The target was the flagellar basal body rod protein FlgB from a Planctomycetota bacterium.

Target sequence: MDVSGNNGRLLVNLMSAAARRAEVIANNIANQNTPGFKRSTVEFEDLLARELRSGASGRDLLALAPEEQIDLVSPSNGEGNNVHMELETNAMNQNRLMYETYSAILKTRMELIRASIEESR

Starting antibody Fv, numbered sequentially along each chain: VH: QVHLVQSGAEVKKPGASVKVSCKASGYTFTNDSIHWVRQAPGQRLEWMGWIYPNYGTPRYSQKFQDRVTITRDTSASTAYMELSSLRSEDTAVYYCALGRLSRPGGGLEIWGQGTMVTVSS VL: DIVMTQSPDSLAVSLGERATINCKSSQNLFHFLLGANVLAWYQQKPGQPPKLLFYWAARRNSGVPDRFSGSGSGTDFTLTISSLQAEDVAVYYCHQGHGNSYTFGGGTKVEIK

Structure prediction before any mutation:
């Protein structure tokens, strides 16, 4: 009973993280020709997975926030820009799939709950 | 109604590669996934990998990741599975199958007819 | 990888009698975000591709006769044919989709006794 609401809120947090990641990727793309620009990333799912493995409480999981980080590892071009358009496009497409997956899971949970209520009554 | 139509039977020598196609008809590639599953004669079904064609991000089983490449051509509504460095143990029927994004974890709803690949000296 | 173990390997049942097929997973298949067990059942007749019977352990796929039922949760799942018909002679597979890779059980061949 209790856990159902927490999992729904966790899905909303996952969708919010994906939406924020889409904004960051769009910003990287918009700066593909900006000298000195360093791309940023948004980390959330890996943070969540680590906390789950460590036994974090539902409260702690819901409190997790996405972390925006500057990527200083990816190779830069001759102008100090490390945006690689093929990789950004792949990241955007992967992020869209993640968002749609979270949305489909949330919708499915709501449908399963509705069916359970109708069956009971 | 969605139909998955696969390319015809193939006979290959050890060390060669094979590329099997899977064309979706009556349906535009959208959010759904295409999986590749093989079955050697008298053996269990064995999952090889999947792709979400609209997103272009394949995933591979650990067993096949070094030898399998899953791709797609969205304009042709076709997915492809290529298996390299063929051995006699790769003799099997290769299936493509469709999973619905709107039904997460909901199994493989639609299957192609299968493609027999025979690897012999 | 999650290992899926089916029992029995083969099963001979008289027409009209009950057939029971068991599937056990090496890990809990309950997906806490989804709220469902990610376990499917397939029927495969000779020379044909598999046909989806059940998903989420117990949810019947369209067109599957009422004599079939799926049950179970966590690591233990069952496919039951309440009154075996001649057209039910096939190999039955369970299938998990919980992890990052998908795995099938070894299959259970159902025959008329």
């Amino acid at each position: 009973m209790d856990v159902s609401g927490n999992n729904g809120r966790l899905l909303v947090n996952l969708m919010s993280a994906a939406a924020r990641r889409a904004e960051v990727i769009a910003n990287n793309i918009a700066n593909q020709n900006t000298p000195g620009f360093k791309r940023s990333t948004v980390e959330f799912e890996d943070l969540l997975a680590r906390e789950l493995r460590s036994g974090a409480s539902g409260r702690d999981l819901l409190a997790l926030a996405p972390e925006e980080q500057i990527d200083l590892v990816s190779p830069s071009n001759g102008e100090g820009n490390n945006v690689h358009m093929e990789l950004e496009t792949n990241a955007m497409n992967q992020n869209r799939l993640m968002y749609e997956t979270y949305s489909a899971i949330l919708k499915t949970r709501m449908e399963l709950i509705r069916a359970s209520i109708e069956e009971s009554r | 109604q969605v139909h998955l139509v696969q390319s015809g039977a193939e006979v290959k020598k050890p060390g060669a590669s094979v590329k099997v196609s899977c064309k979706a008809s009556g349906y535009t590639f959208t959010n759904d996934s295409i999986h590749w599953v093989r079955q050697a004669p008298g053996q269990r079904l064995e999952w090889m990998g999947w792709i979400y064609p609209n997103y272009g991000t394949p995933r591979y089983s650990q067993k096949f990741q070094d030898r399998v490449t899953i791709t797609r051509d969205t304009s042709a509504s076709t997915a492809y599975m290529e298996l390299s460095s063929l051995r006699s143990e790769d003799t099997a029927v290769y299936y493509c199958a469709l999973g619905r994004l709107s039904r997460p974890g909901g199994g493989l709803e639609i299957w192609g007819q299968g493609t027999m690949v025979t690897v012999s000296s | 990888d999650i290992v899926m173990t089916q029992s029995p390997d083969s099963l001979a049942v008289s027409l009209g009698e009950r057939a029971t097929i068991n599937c056990k997973s090496s890990q809990n298949l309950f997906h806490f975000l989804l709220g469902a067990n990610v376990l499917a059942w397939y029927q495969q007749k000779p020379g044909q591709p598999p046909k989806l019977l059940f998903y989420w352990a117990a949810r019947r796929n369209s067109g599957v006769p009422d004599r079939f039922s799926g049950s179970g949760s966590g690591t233990d799942f069952t496919l039951t044919i309440s009154s075996l018909q001649a057209e039910d002679v096939a190999v039955y597979y369970c299938h998990q989709g919980h992890g990052n890779s998908y795995t099938f059980g070894g299959g259970t061949k159902v025959e008329i006794k």

All structures and binding effects here are model predictions, not experimental findings.

## Design 1

VH Leu108Met left the predicted hold on the target about as it was. Neither side chain at this CDR-H3 position made steady contact with FlgB. The starting design remained the reference, the best design so far.

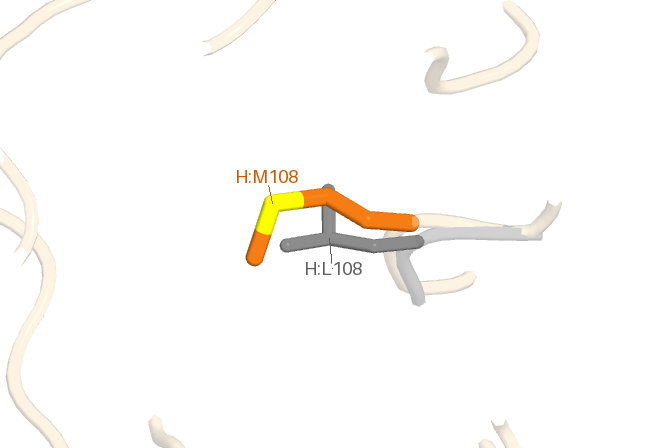
VH Leu108Met, with no target residue near enough to draw; close-ups show old side chains gray, new ones orange and target residues blue. The close-ups each come from a single predicted structure, whose polar contacts are dashed; the description keeps to bonds found in a majority of the models.

## Design 2

With VH Tyr52Met and Thr57Tyr and VL Phe32Gln and Trp56His in place, the binder was predicted to underperform the reference badly. No reliable binding pose emerged. The replaced aromatics had covered target leucines: VH Tyr52 on Leu97, VL Phe32 on Leu10 and Leu52, and VL Trp56 on Leu112. Losing so much hydrophobic packing at once was a plausible cause.

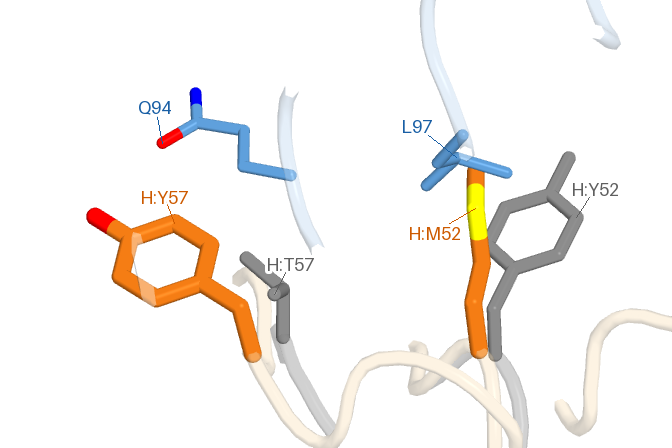
VH Thr57Tyr and Tyr52Met, overlaid on the reference pose, with target Gln94 and Leu97.

## Design 3

Under VH Tyr55Phe, Arg59Ile and Ser102Met plus VL Ala36Gln, predicted affinity went down. VH Phe55 kept the tyrosine's contacts with target Arg96 and Leu97 and added Glu100, while VH Met102 settled against target Ala104 and Lys107. A backbone hydrogen bond to target Arg109 shifted from VL Phe32 to VL Leu34. These contacts did not explain the decline.

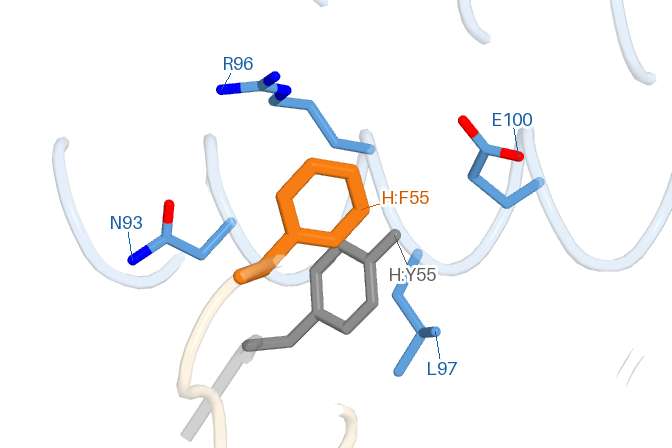
VH Tyr55Phe with target Asn93, Arg96, Leu97 and Glu100.

## Design 4

Introducing VH Arg59Lys left predicted binding essentially intact. The CDR-H2 arginine had only grazed target Gln94. Lysine kept the charge and lost that contact, which apparently mattered little.

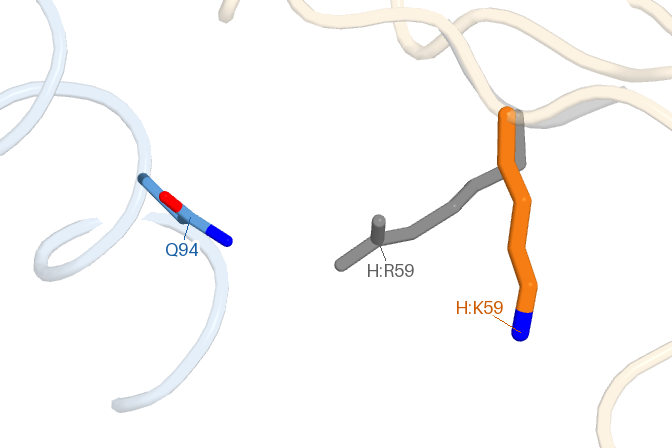
VH Arg59Lys with target Gln94.

## Design 5

The VL Ala36Leu variant was a better predicted binder than the reference and replaced it. In CDR-L1, alanine had scarcely reached target Leu112, whereas leucine packed against it, probably burying more of that exposed hydrophobic side chain. The backbone hydrogen bond to target Arg109 again moved from VL Phe32 to VL Leu34. Since that also happened in design 3, the new packing was the likelier source of the gain.

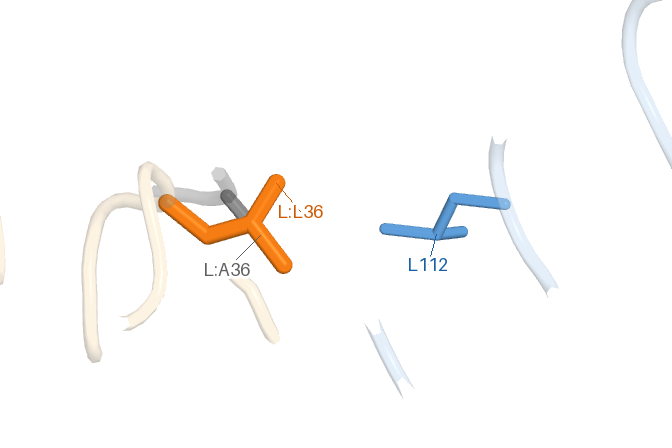
VL Ala36Leu with target Leu112.

## Design 6

VH Tyr55Met with VL Leu33Met, Leu34Phe and Leu36Pro left the predicted hold far looser, and the complex could not be modelled with confidence. In the reference, VL Leu33 had lain against target Leu11 and Leu14, and VL Leu34 against Ile105 and Thr108. Both had formed backbone hydrogen bonds to target Arg109. Reshaping these side chains and adding a backbone-restricting proline may have disturbed the loop.

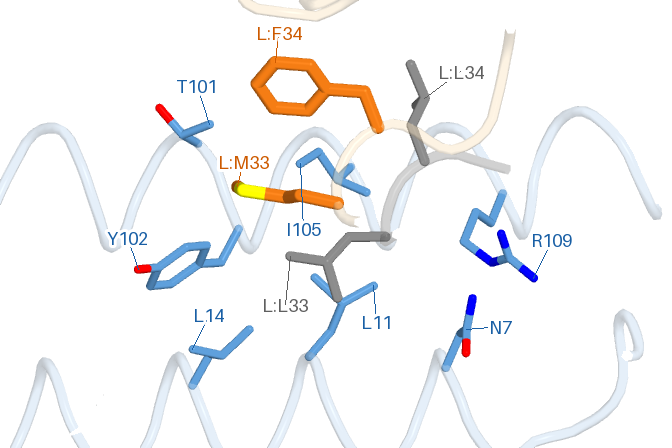
VL Leu33Met and Leu34Phe, overlaid on the reference pose, with target residues including Leu11, Leu14, Ile105 and Arg109.

## Design 7

With VL Leu36Tyr in place, the binder fell short of the reference in the prediction. Tyrosine still packed against target Leu112, and VL Leu33 even gained target Leu10, so lost contact was not the explanation. A branched aliphatic side chain may simply have fitted better than a larger, flat ring with a polar tip.

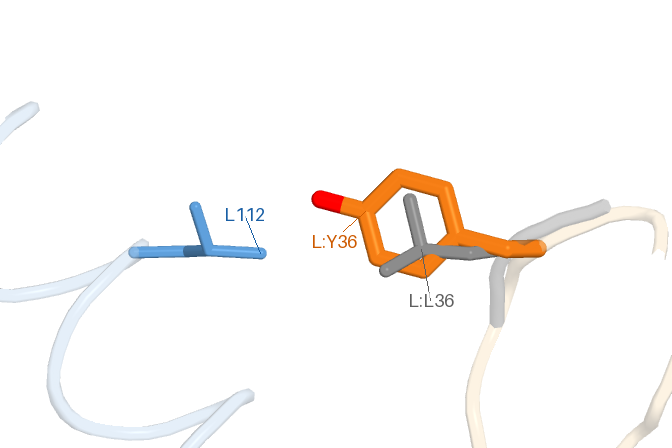
VL Leu36Tyr with target Leu112.

## Design 8

Under VH Tyr52Phe and Tyr55Trp plus VL His31Lys and Arg59Leu, computed affinity dropped sharply, with no dependable pose. Both VH tyrosines had rested on target Leu97, while the VL residues had only brushed target Ile105 and Leu112. Keeping both VH positions aromatic was not enough in this combination, though no single mutation could be blamed.

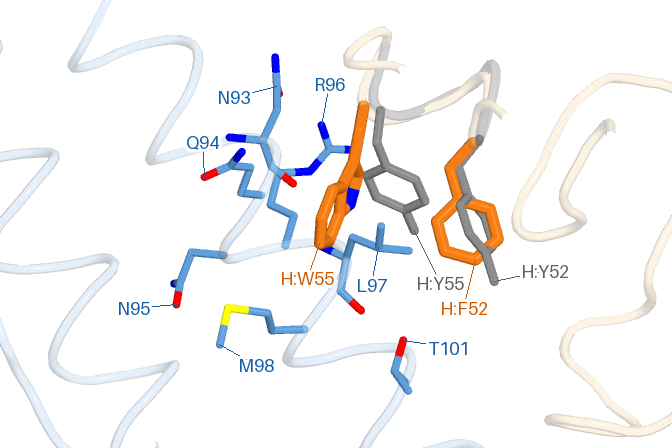
VH Tyr55Trp and Tyr52Phe, overlaid on the reference pose, with target residues including Arg96 and Leu97.

## Design 9

Introducing VH Tyr52Thr and Tyr55Arg with VL Phe32Leu and Leu36Asn greatly lowered predicted binding. The binder's placement became uncertain. Polar side chains replaced those covering target Leu97 and Leu112, and VL position 32 lost the ring that had met target Leu10 and Leu52. The new arginine might also have been repelled by target Arg96.

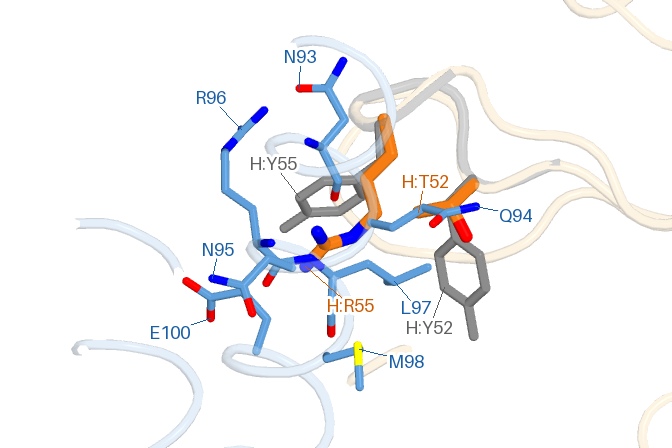
VH Tyr55Arg and Tyr52Thr, overlaid on the reference pose, with target residues including Arg96, Leu97 and Glu100.

## Design 10

The variant carrying VH Tyr55Trp, Leu101Ile and Ser102Ala and VL Leu33Phe was a much worse predicted binder than the reference. The larger rings reached further, VH Trp55 to target Asn93 and VL Phe33 to target Leu10. However, VH Ile101 gave up the leucine's packing on target Thr101, and VL Leu34 lost its backbone hydrogen bond to target Arg109. Those losses may have outweighed the added surface.

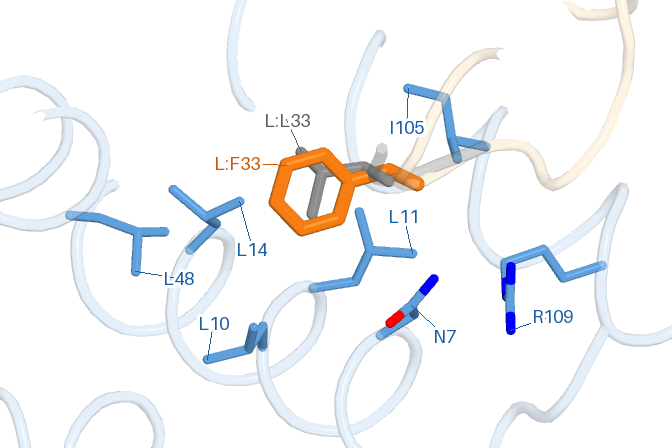
VL Leu33Phe with target residues including Leu10, Leu11, Leu14 and Arg109.

## Design 11

VL Phe32Val, Leu34Val, Gly35Met and Leu36Val loosened the predicted hold considerably and gave no trustworthy pose. The shorter valines may have failed to reach target Leu10, Leu52, Ile105 and Leu112, which their predecessors had covered. Replacing the flexible glycine beside target Arg109 could also have strained CDR-L1.

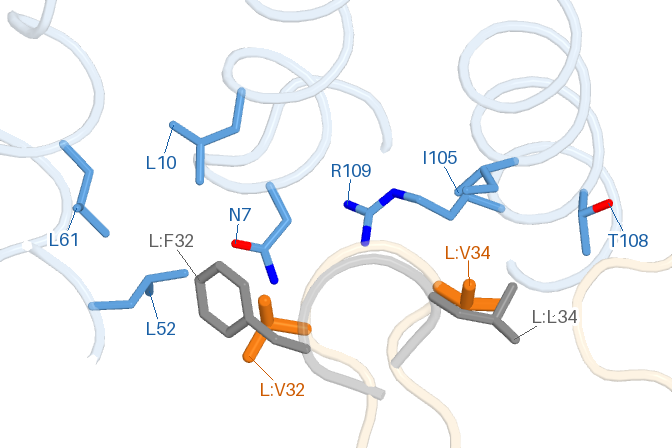
VL Phe32Val and Leu34Val with target residues including Leu10, Leu52, Ile105 and Arg109.

## Design 12

With VH Tyr52Trp in place, the binder was predicted to underperform the reference. Tryptophan kept target Leu97 and extended to Arg96 and Glu100, while VL Leu33 picked up target Ile105. The broader contact did not account for the result, although a bulky ring against charged side chains may have been a poor match.

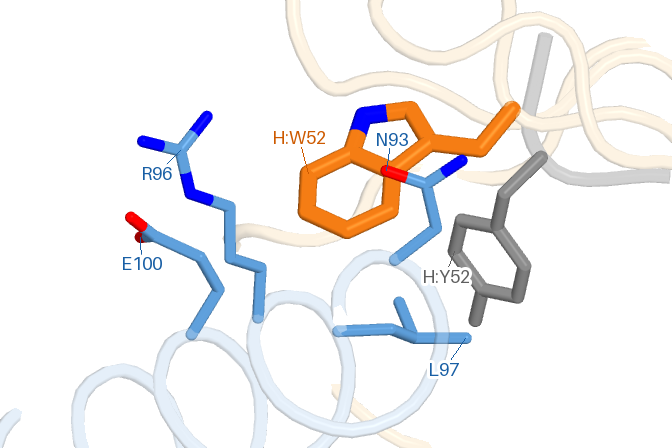
VH Tyr52Trp with target Asn93, Arg96, Leu97 and Glu100.

## Design 13

Under VH Ser33Ala and Thr57Val plus VL Leu36Ala and Gly97Ser, predicted affinity held roughly steady, and the reference stayed. VH Thr57 had packed against target Gln94 alone, whereas valine also met Asn93 and Leu97. VL Ala36 lost target Leu112, and the other two positions stayed clear of FlgB. A gain in VH may have offset the reversal of design 5, though nearby contacts shifted too.

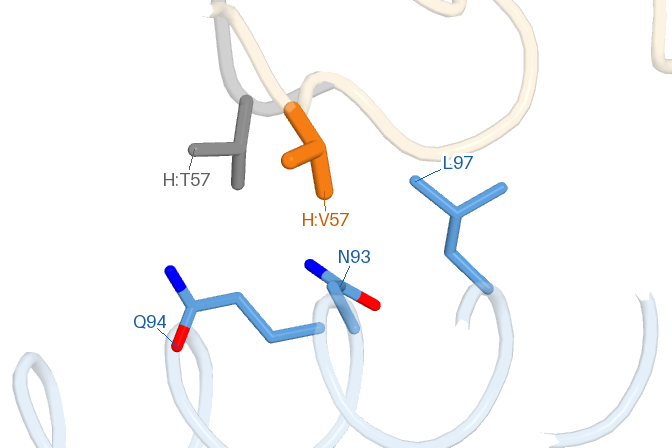
VH Thr57Val with target Asn93, Gln94 and Leu97.

## Design 14

Introducing VH Gly56Asn, Thr57Val and Pro104Val with VL Arg59Thr raised predicted binding, making this the new reference. VH Val57 again met target Asn93, Gln94 and Leu97, this time with VL Leu36 retained. Swapping threonine's hydroxyl for a methyl plausibly suited the neighbouring target leucine. VH Asn56 brushed target Asn93, VH Val104 kept target Ile105 but lost Ala104, and VL Thr59 no longer touched FlgB. No mutation was tested alone, so the credit remained shared.

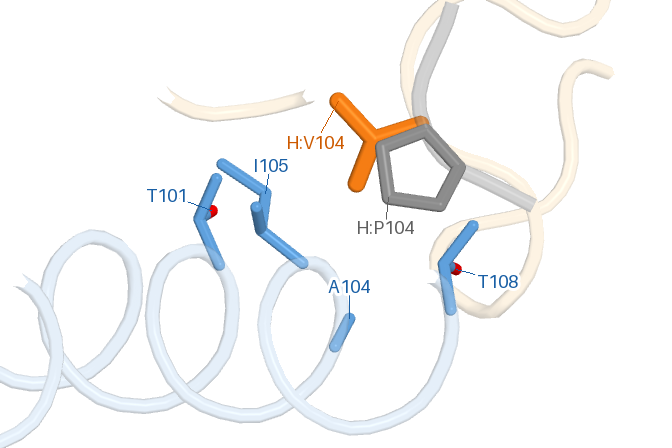
VH Pro104Val with target Thr101, Ala104, Ile105 and Thr108.

## Final design

Design 14 was the best overall, carrying its four mutations and VL Ala36Leu. It was predicted to bind far better than the start, through a confidently modelled interface.

Final sequence: VH: QVHLVQSGAEVKKPGASVKVSCKASGYTFTNDSIHWVRQAPGQRLEWMGWIYPNYNVPRYSQKFQDRVTITRDTSASTAYMELSSLRSEDTAVYYCALGRLSRVGGGLEIWGQGTMVTVSS VL: DIVMTQSPDSLAVSLGERATINCKSSQNLFHFLLGLNVLAWYQQKPGQPPKLLFYWAATRNSGVPDRFSGSGSGTDFTLTISSLQAEDVAVYYCHQGHGNSYTFGGGTKVEIK

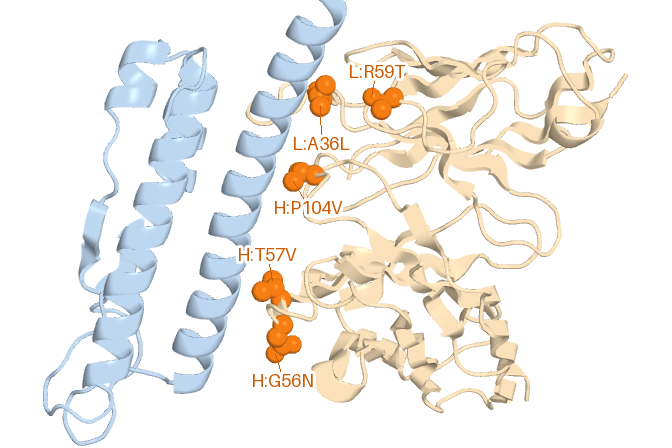
The final complex, with the target pale blue, the binder pale orange and side chains that differ from the start as orange spheres.

## What the target wanted

The predictions favored well-fitted hydrophobic side chains on FlgB's helices. Target Leu97 was surrounded by aromatic VH Trp50, Tyr52 and Tyr55 and the small aliphatic VH Val57. Further along, VH Leu101 and Val104 met target Thr101 and Ile105.

In VL, Phe32 and Leu33 covered target Leu10, Leu11, Leu14 and Leu52, while Leu34 and Trp56 met target Thr108. CDR-L1 backbone hydrogen bonds anchored target Asn7 and Arg109. The clearest single preference was leucine at VL position 36, against target Leu112.

The predictions disfavored tyrosine at VL position 36 and tryptophan at VH position 52, so extra bulk and contact were no guarantee of improvement. They also argued against replacing several interface aromatics or CDR-L1 leucines at once.